# Fitting a helical minibinder to an Arm DNA-binding domain

Covering a patch of nonpolar side chains takes a close fit that also leaves nearby polar groups with hydrogen-bond partners. The Arm DNA-binding domain-containing protein from Flavobacterium poses this problem where its strands, a helix and adjoining loops form one surface.

Target sequence, possibly one domain of the protein: MKAKVNLHFYAKSTKANAKGQFPIYVRLTVDGNRTEFSTKKFIEPSRWSSEASKVKGTTEEARSINSYLDVIKSS

Starting minibinder, 89 residues: MSFRERLERLDRRIKELIEMVGDGELGRELRSLRALVRAILRLMSILGRLDPSAVDAEGMRSLKALIREKRRRARENFREVREMEEELQ

Structure prediction before any mutation:
Amino acid sequence: MKAKVNLHFYAKSTKANAKGQFPIYVRLTVDGNRTEFSTKKFIEPSRWSSEASKVKGTTEEARSINSYLDVIKSS
Amino acid sequence: MSFRERLERLDRRIKELIEMVGDGELGRELRSLRALVRAILRLMSILGRLDPSAVDAEGMRSLKALIREKRRRARENFREVREMEEELQ
């Protein structure tokens, strides 16, 4: 039996800021043990793809955020 | 030697033991121990890639607590691997 580390990125609607943007969270699961933390990066709900777990589009902001998420994921 | 370096060394020693004993019951146990070591190394790599100022404090504490718990479990198994290695010499 081997331990698994799974990463999931999501936009947390319950912690929206005053502008209505959602913070992007990282959820870590290790053999059923779960923890999560905020990246402190915020995005408009319409610009987040839950299916792709990343920011939509190719703007500089999208590329910057997605690059940061890729660094975490590739660890 | 840092704890990360100890885990990397342990990973290599377990790999060598698996090559010696093959796919039997002992081999399966060694693969399970190796998976734990590799999971800890990945968690530590994730922690090292995070900018502390760009992560909320509660989340950072929770991640560190998870790593600490997995390290404790790994320490318990560390002595067992050393004993197996000595018996195979």

Every structure and effect here is computed rather than measured, and comes from comparing predicted interfaces. Each mutant is made from, and judged against, the best design so far, called the current lead. Target residues are marked as such, and all others belong to the binder.

## Helices 2 and 3 and the loop between them

Problem: What happens on changing Leu47 to Met in helix 2 and Ile67 to Val in helix 3?

Solution: Predicted binding is stronger, and both mutations are kept. Met47 reaches target Ile72, whereas leucine has no steady partner, and position 67 has none before or after. The binder shifts: Phe3, Ser32 and Leu36 gain contacts with target Phe37, Asp31 and Leu28, respectively, while Arg42 leaves target Val5 and Lys73, and Leu43 leaves target Val30. Flexible methionine may fit better, but neither mutation is tested alone.

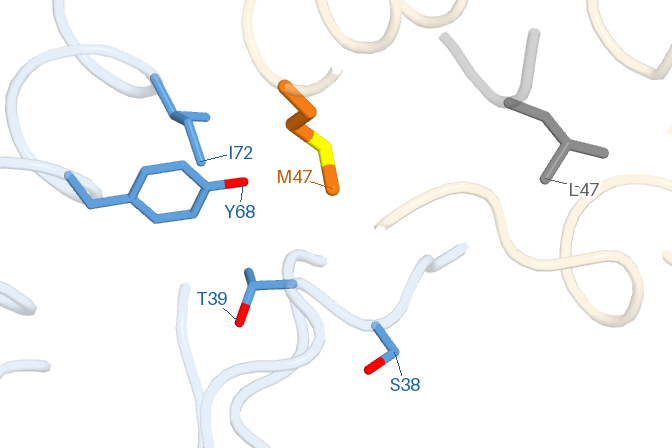
Leu47 to Met, with the old binder laid onto the new pose, the old side chain gray, the new one orange, and target Ser38, Thr39, Tyr68 and Ile72 blue. These views use one predicted model apiece and draw its polar contacts as dashes; the text goes by what most predictions agree on, which may be fewer bonds.

Problem: How does the binder respond to Ile40 to Phe in helix 2 with Leu63 to Ser in helix 3?

Solution: The modelled interaction gets far weaker. In the current lead, Ile40 rests against target Thr35 and Phe37, and Leu63 grazes that threonine. The mutant cannot be placed reliably. A rigid ring may crowd the strand, or serine may remove nonpolar support.

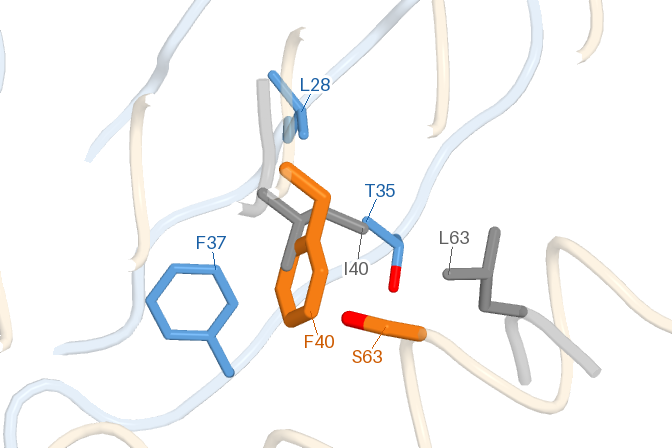
Ile40 to Phe and Leu63 to Ser, near target Leu28, Thr35 and Phe37.

Problem: What comes of Ser32 to Val in helix 2 and Ser62 to Trp in helix 3?

Solution: The predicted loss is large, and the binding arrangement becomes uncertain. Ser32 hydrogen-bonds to target Asp31, while Ser62 brushes target Arg34 and Thr35. These polar surroundings may suit small hydroxyl groups better than nonpolar valine or bulky tryptophan.

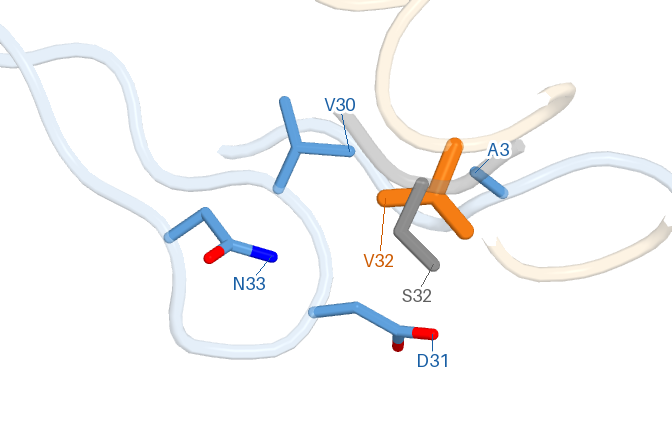
Ser32 to Val, beside target Ala3, Val30, Asp31 and Asn33.

Problem: Does changing Met47 to Val in helix 2 matter?

Solution: Predicted binding is weaker, so methionine stays. Valine still touches target Ile72, but Phe3 leaves target Phe37 and Asp56 loses its hydrogen bond to the backbone of target Ser38. The shorter, branched side chain may seat the helix differently.

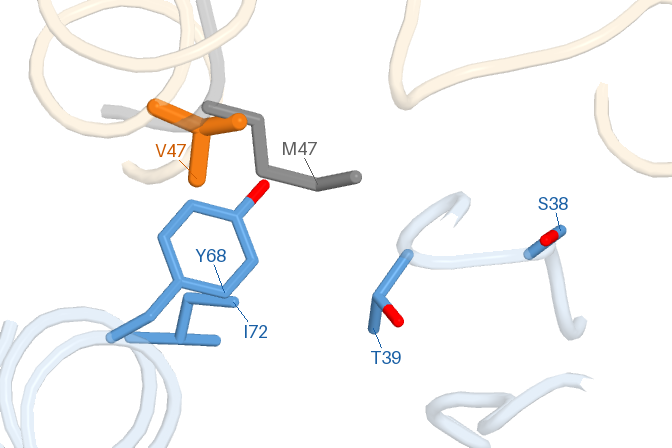
Met47 to Val, with target Ser38, Thr39, Tyr68 and Ile72.

Problem: What does Ser53 to Lys do in the loop?

Solution: The modelled interaction is essentially unchanged, and serine stays. Either residue only skims target Lys40, which may be why the added positive charge matters little. Asp56 again loses its bond to target Ser38, so that loss alone is unlikely to explain the previous result.

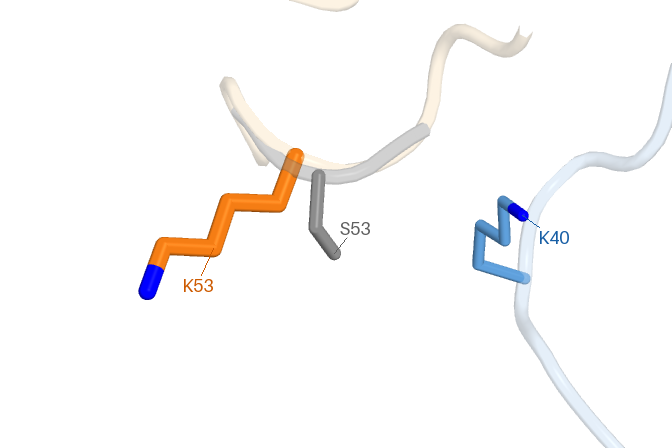
Ser53 to Lys, next to target Lys40.

Problem: What if helix 2 carries both Ala39 to Leu and Leu43 to Ala?

Solution: The calculation strongly disfavors the pair and finds no dependable placement. In the current lead, Ala39 sits against target Val5, and Leu43 against target Leu28 and Ile72. Moving the bulk may create a clash at one position, a hollow at the other, or both.

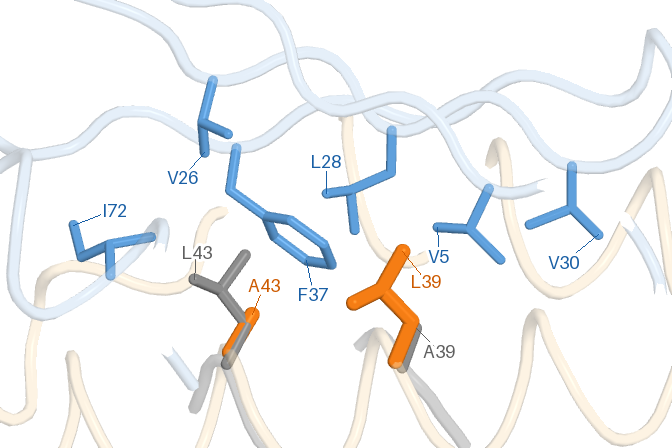
Ala39 to Leu and Leu43 to Ala, facing target Val5, Leu28, Val30 and Ile72.

Problem: How do Leu63 to Asn and Leu66 to Ile fare in helix 3?

Solution: They bring a predicted loss and leave the binder's position in doubt. Leu63 has only a glancing contact with target Thr35, as does Leu66 with target Asn33 and Arg34, which explains little. Both polar replacements at position 63 accompany losses, though neither is tested alone.

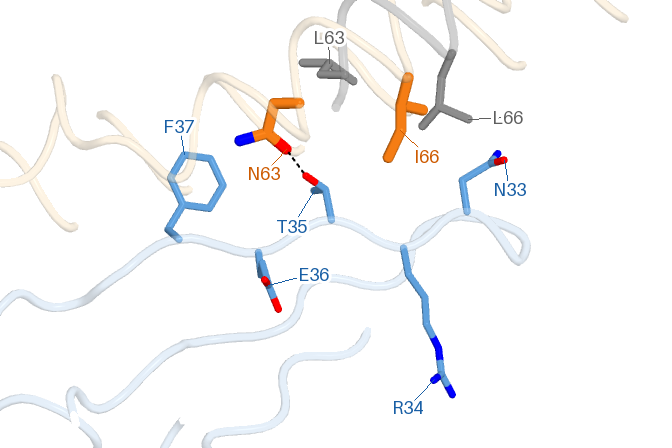
Leu63 to Asn and Leu66 to Ile, along target Asn33 through Phe37.

## The rim and its surroundings

Problem: What follows from Leu33 to Lys, early in helix 2?

Solution: Predicted binding is far stronger, and this mutant becomes the current lead. Leu33 lies against target Asn33, while lysine has no lasting target contact. The binder shifts, giving up the contacts that Phe3, Ser32 and Leu36 gain in the first mutant. Arg42 now meets target Val5 and hydrogen-bonds to the backbone of target Lys73 and Ser75. Lysine's preference for water may tip the binder toward this arrangement.

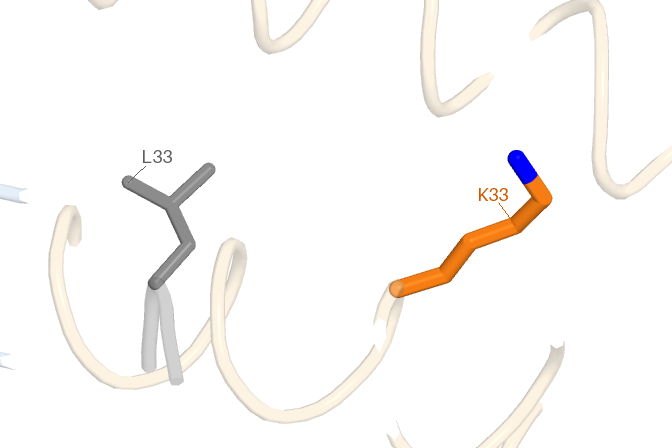
Leu33 to Lys, with the old binder laid onto the new pose and no target residue close enough to draw.

Problem: What is the effect of Glu16 to Arg in helix 1 with Asn77 to Val in helix 3?

Solution: The calculation favors the pair, and both join the current lead. Neither position touches the target steadily before or after, so contacts do not explain the gain. An effect on the binder's own fold or charge is possible.

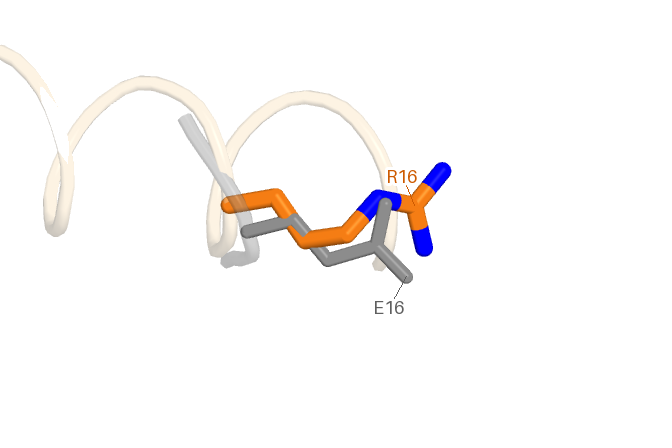
Glu16 to Arg, with no target residue near enough to show.

## The loop and the contact face of helix 2

Problem: What does the added bulk of Ala54 to Leu do in the loop?

Solution: Predicted binding holds level, and alanine stays. Both side chains lean on target Tyr68, and Arg49 adds a contact with target Ser75. Alanine's methyl group may already be enough here.

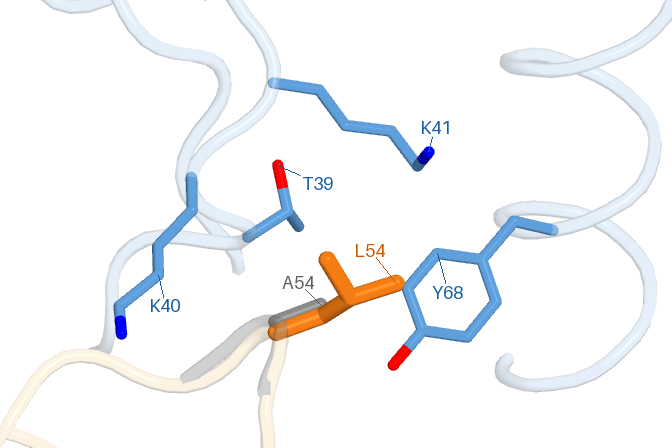
Ala54 to Leu, near target Thr39, Lys40, Lys41 and Tyr68.

Problem: How does Arg42 to Tyr in helix 2 combine with Asp56 to Glu in the loop?

Solution: The result is a large predicted loss. Tyr42 still touches target Val5 and Ser75 but lacks arginine's hydrogen bonds to the target backbone. Glu56 bonds to target Tyr25 in place of aspartate's bonds to the backbone of target Ser38, and Asp51 lets go of target Tyr68. New contacts elsewhere do not compensate. The longer acid may displace the loop, though tyrosine could also be responsible.

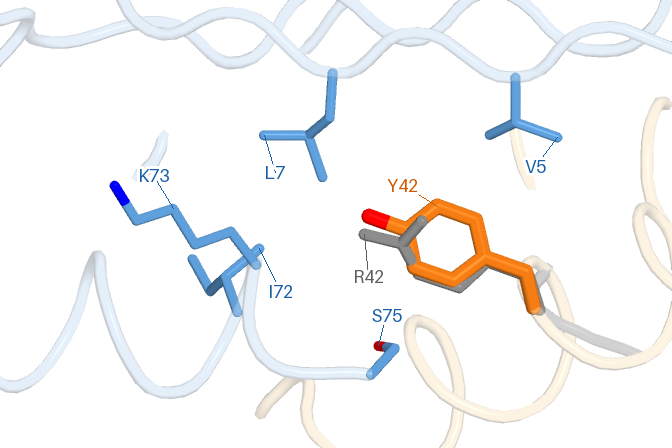
Arg42 to Tyr, among target Val5, Leu7, Ile72, Lys73 and Ser75.

Problem: What about Arg42 to Met on its own?

Solution: The calculation has no clear preference, so arginine stays. Methionine keeps the contact with target Val5 but drops the bonds to target Lys73 and Ser75. Meanwhile, Arg49 gains hydrogen bonds to the backbone of target Val71, Ile72 and Ser74, suggesting that one arginine can cover for another.

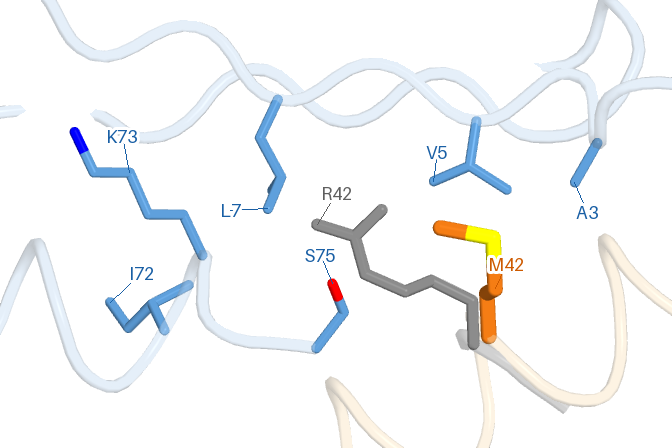
Arg42 to Met, with target Val5, Ile72, Lys73 and Ser75.

Problem: What happens when the loop takes Asp51 to Ile and Ala54 to Trp?

Solution: Modelled binding is about the same, and neither mutation is kept. Position 51 bonds to target Tyr68 through its own backbone, which isoleucine can do too. Trp54 extends beyond target Tyr68 to target Lys41 and Ile65, but Ser53 loses a backbone hydrogen bond to target Lys40. Gains and losses may cancel.

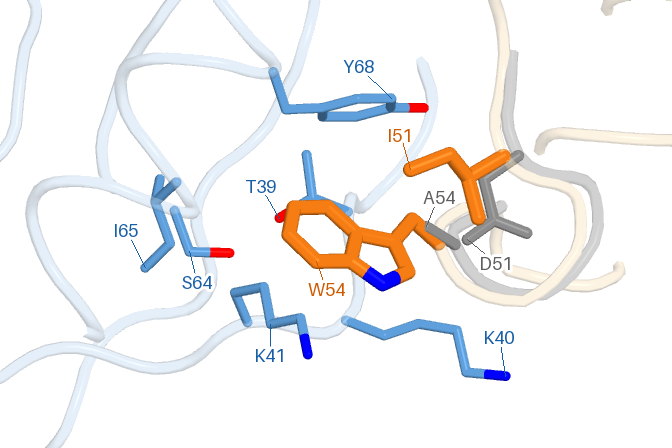
Asp51 to Ile and Ala54 to Trp, near target Lys40, Lys41, Ile65 and Tyr68.

Problem: What does Ile46 to Ser do in helix 2?

Solution: Predicted binding becomes much weaker, with no trustworthy arrangement of the complex. Ile46 nestles against target Leu7 and Ser75, and small, polar serine probably leaves that leucine poorly covered.

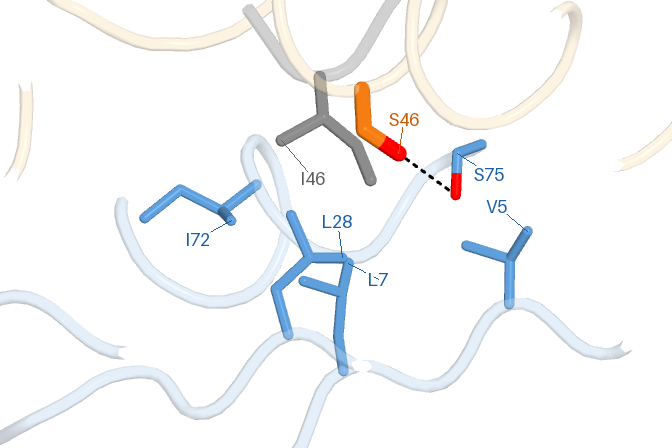
Ile46 to Ser, facing target Val5, Leu7, Leu28, Ile72 and Ser75.

Problem: How does Ala35 to Leu fare in helix 2?

Solution: There is no appreciable predicted gain or loss, and alanine stays. Alanine touches target Met1, whereas leucine meets target Lys2 and Ala3. This end of the target chain may be flexible enough to accommodate either.

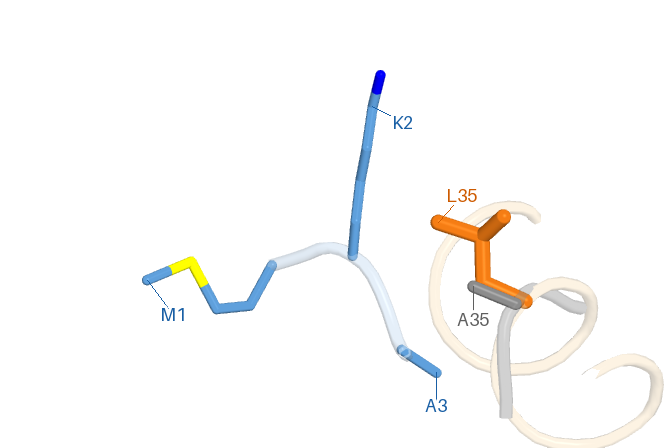
Ala35 to Leu, beside target Met1, Lys2 and Ala3.

Problem: What results from Ala35 to Gln together with Leu43 to Met in helix 2?

Solution: The modelled interaction hardly changes, and the current lead stands. Gln35 touches target Lys4 instead of target Met1, and Met43 preserves leucine's contact with target Val30, plausibly because it is similarly sized and nonpolar. Lys70 gains a bond to the backbone of target Asp31, while Arg42 loses one to target Lys73.

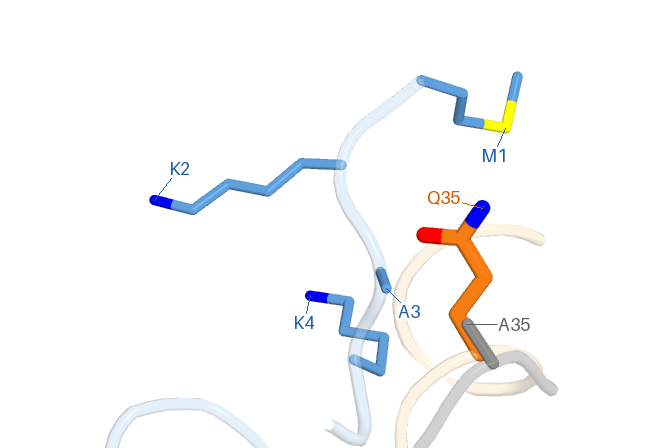
Ala35 to Gln, alongside target Met1 through Lys4.

## The interface as a whole

The best design carries Glu16 to Arg, Leu33 to Lys, Leu47 to Met, Ile67 to Val and Asn77 to Val, and its predicted binding is far stronger than that of the start.

Final sequence: MSFRERLERLDRRIKRLIEMVGDGELGRELRSKRALVRAILRLMSIMGRLDPSAVDAEGMRSLKALVREKRRRAREVFREVREMEEELQ

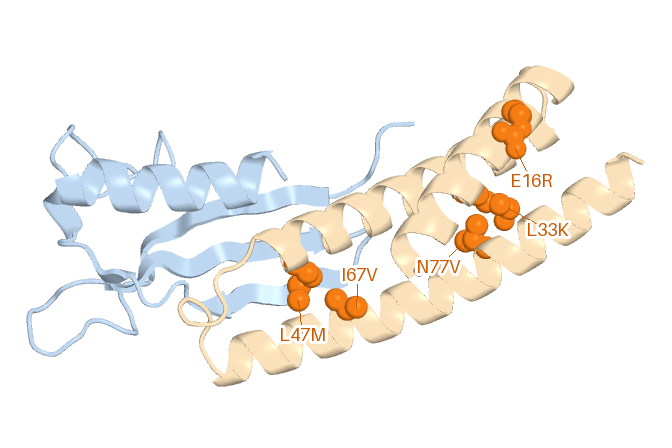
The final complex, with the target pale blue, the binder pale orange and side chains that differ from the start as orange spheres.

The predictions favor a nonpolar center: Ile46 against target Leu7, Leu43 against target Val30, Leu66 against target Leu28, and Leu50, Val55 and Leu63 around target Phe37. Hydrogen bonds surround it, from Asp56 to the backbone of target Ser38, from the loop backbone to target Tyr68 and Lys40, and from Ser62 and Lys70 to target Thr35 and Asn33. Arg42 bonds to the backbone near the target's end, a role Arg49 appears able to take over.

They also favor lysine over leucine at position 33 and, in the earlier pose, methionine over valine at 47, although neither has a steady target contact in the final complex. Extra bulk at 35 or 54 brings no predicted benefit.

The clearest change to avoid is serine at 46. With less certainty, because they come in pairs, the predictions also disfavor larger side chains at 39, 40 or 62, valine at 32, alanine at 43, polar residues at 63, isoleucine at 66, and tyrosine at 42 with glutamate at 56.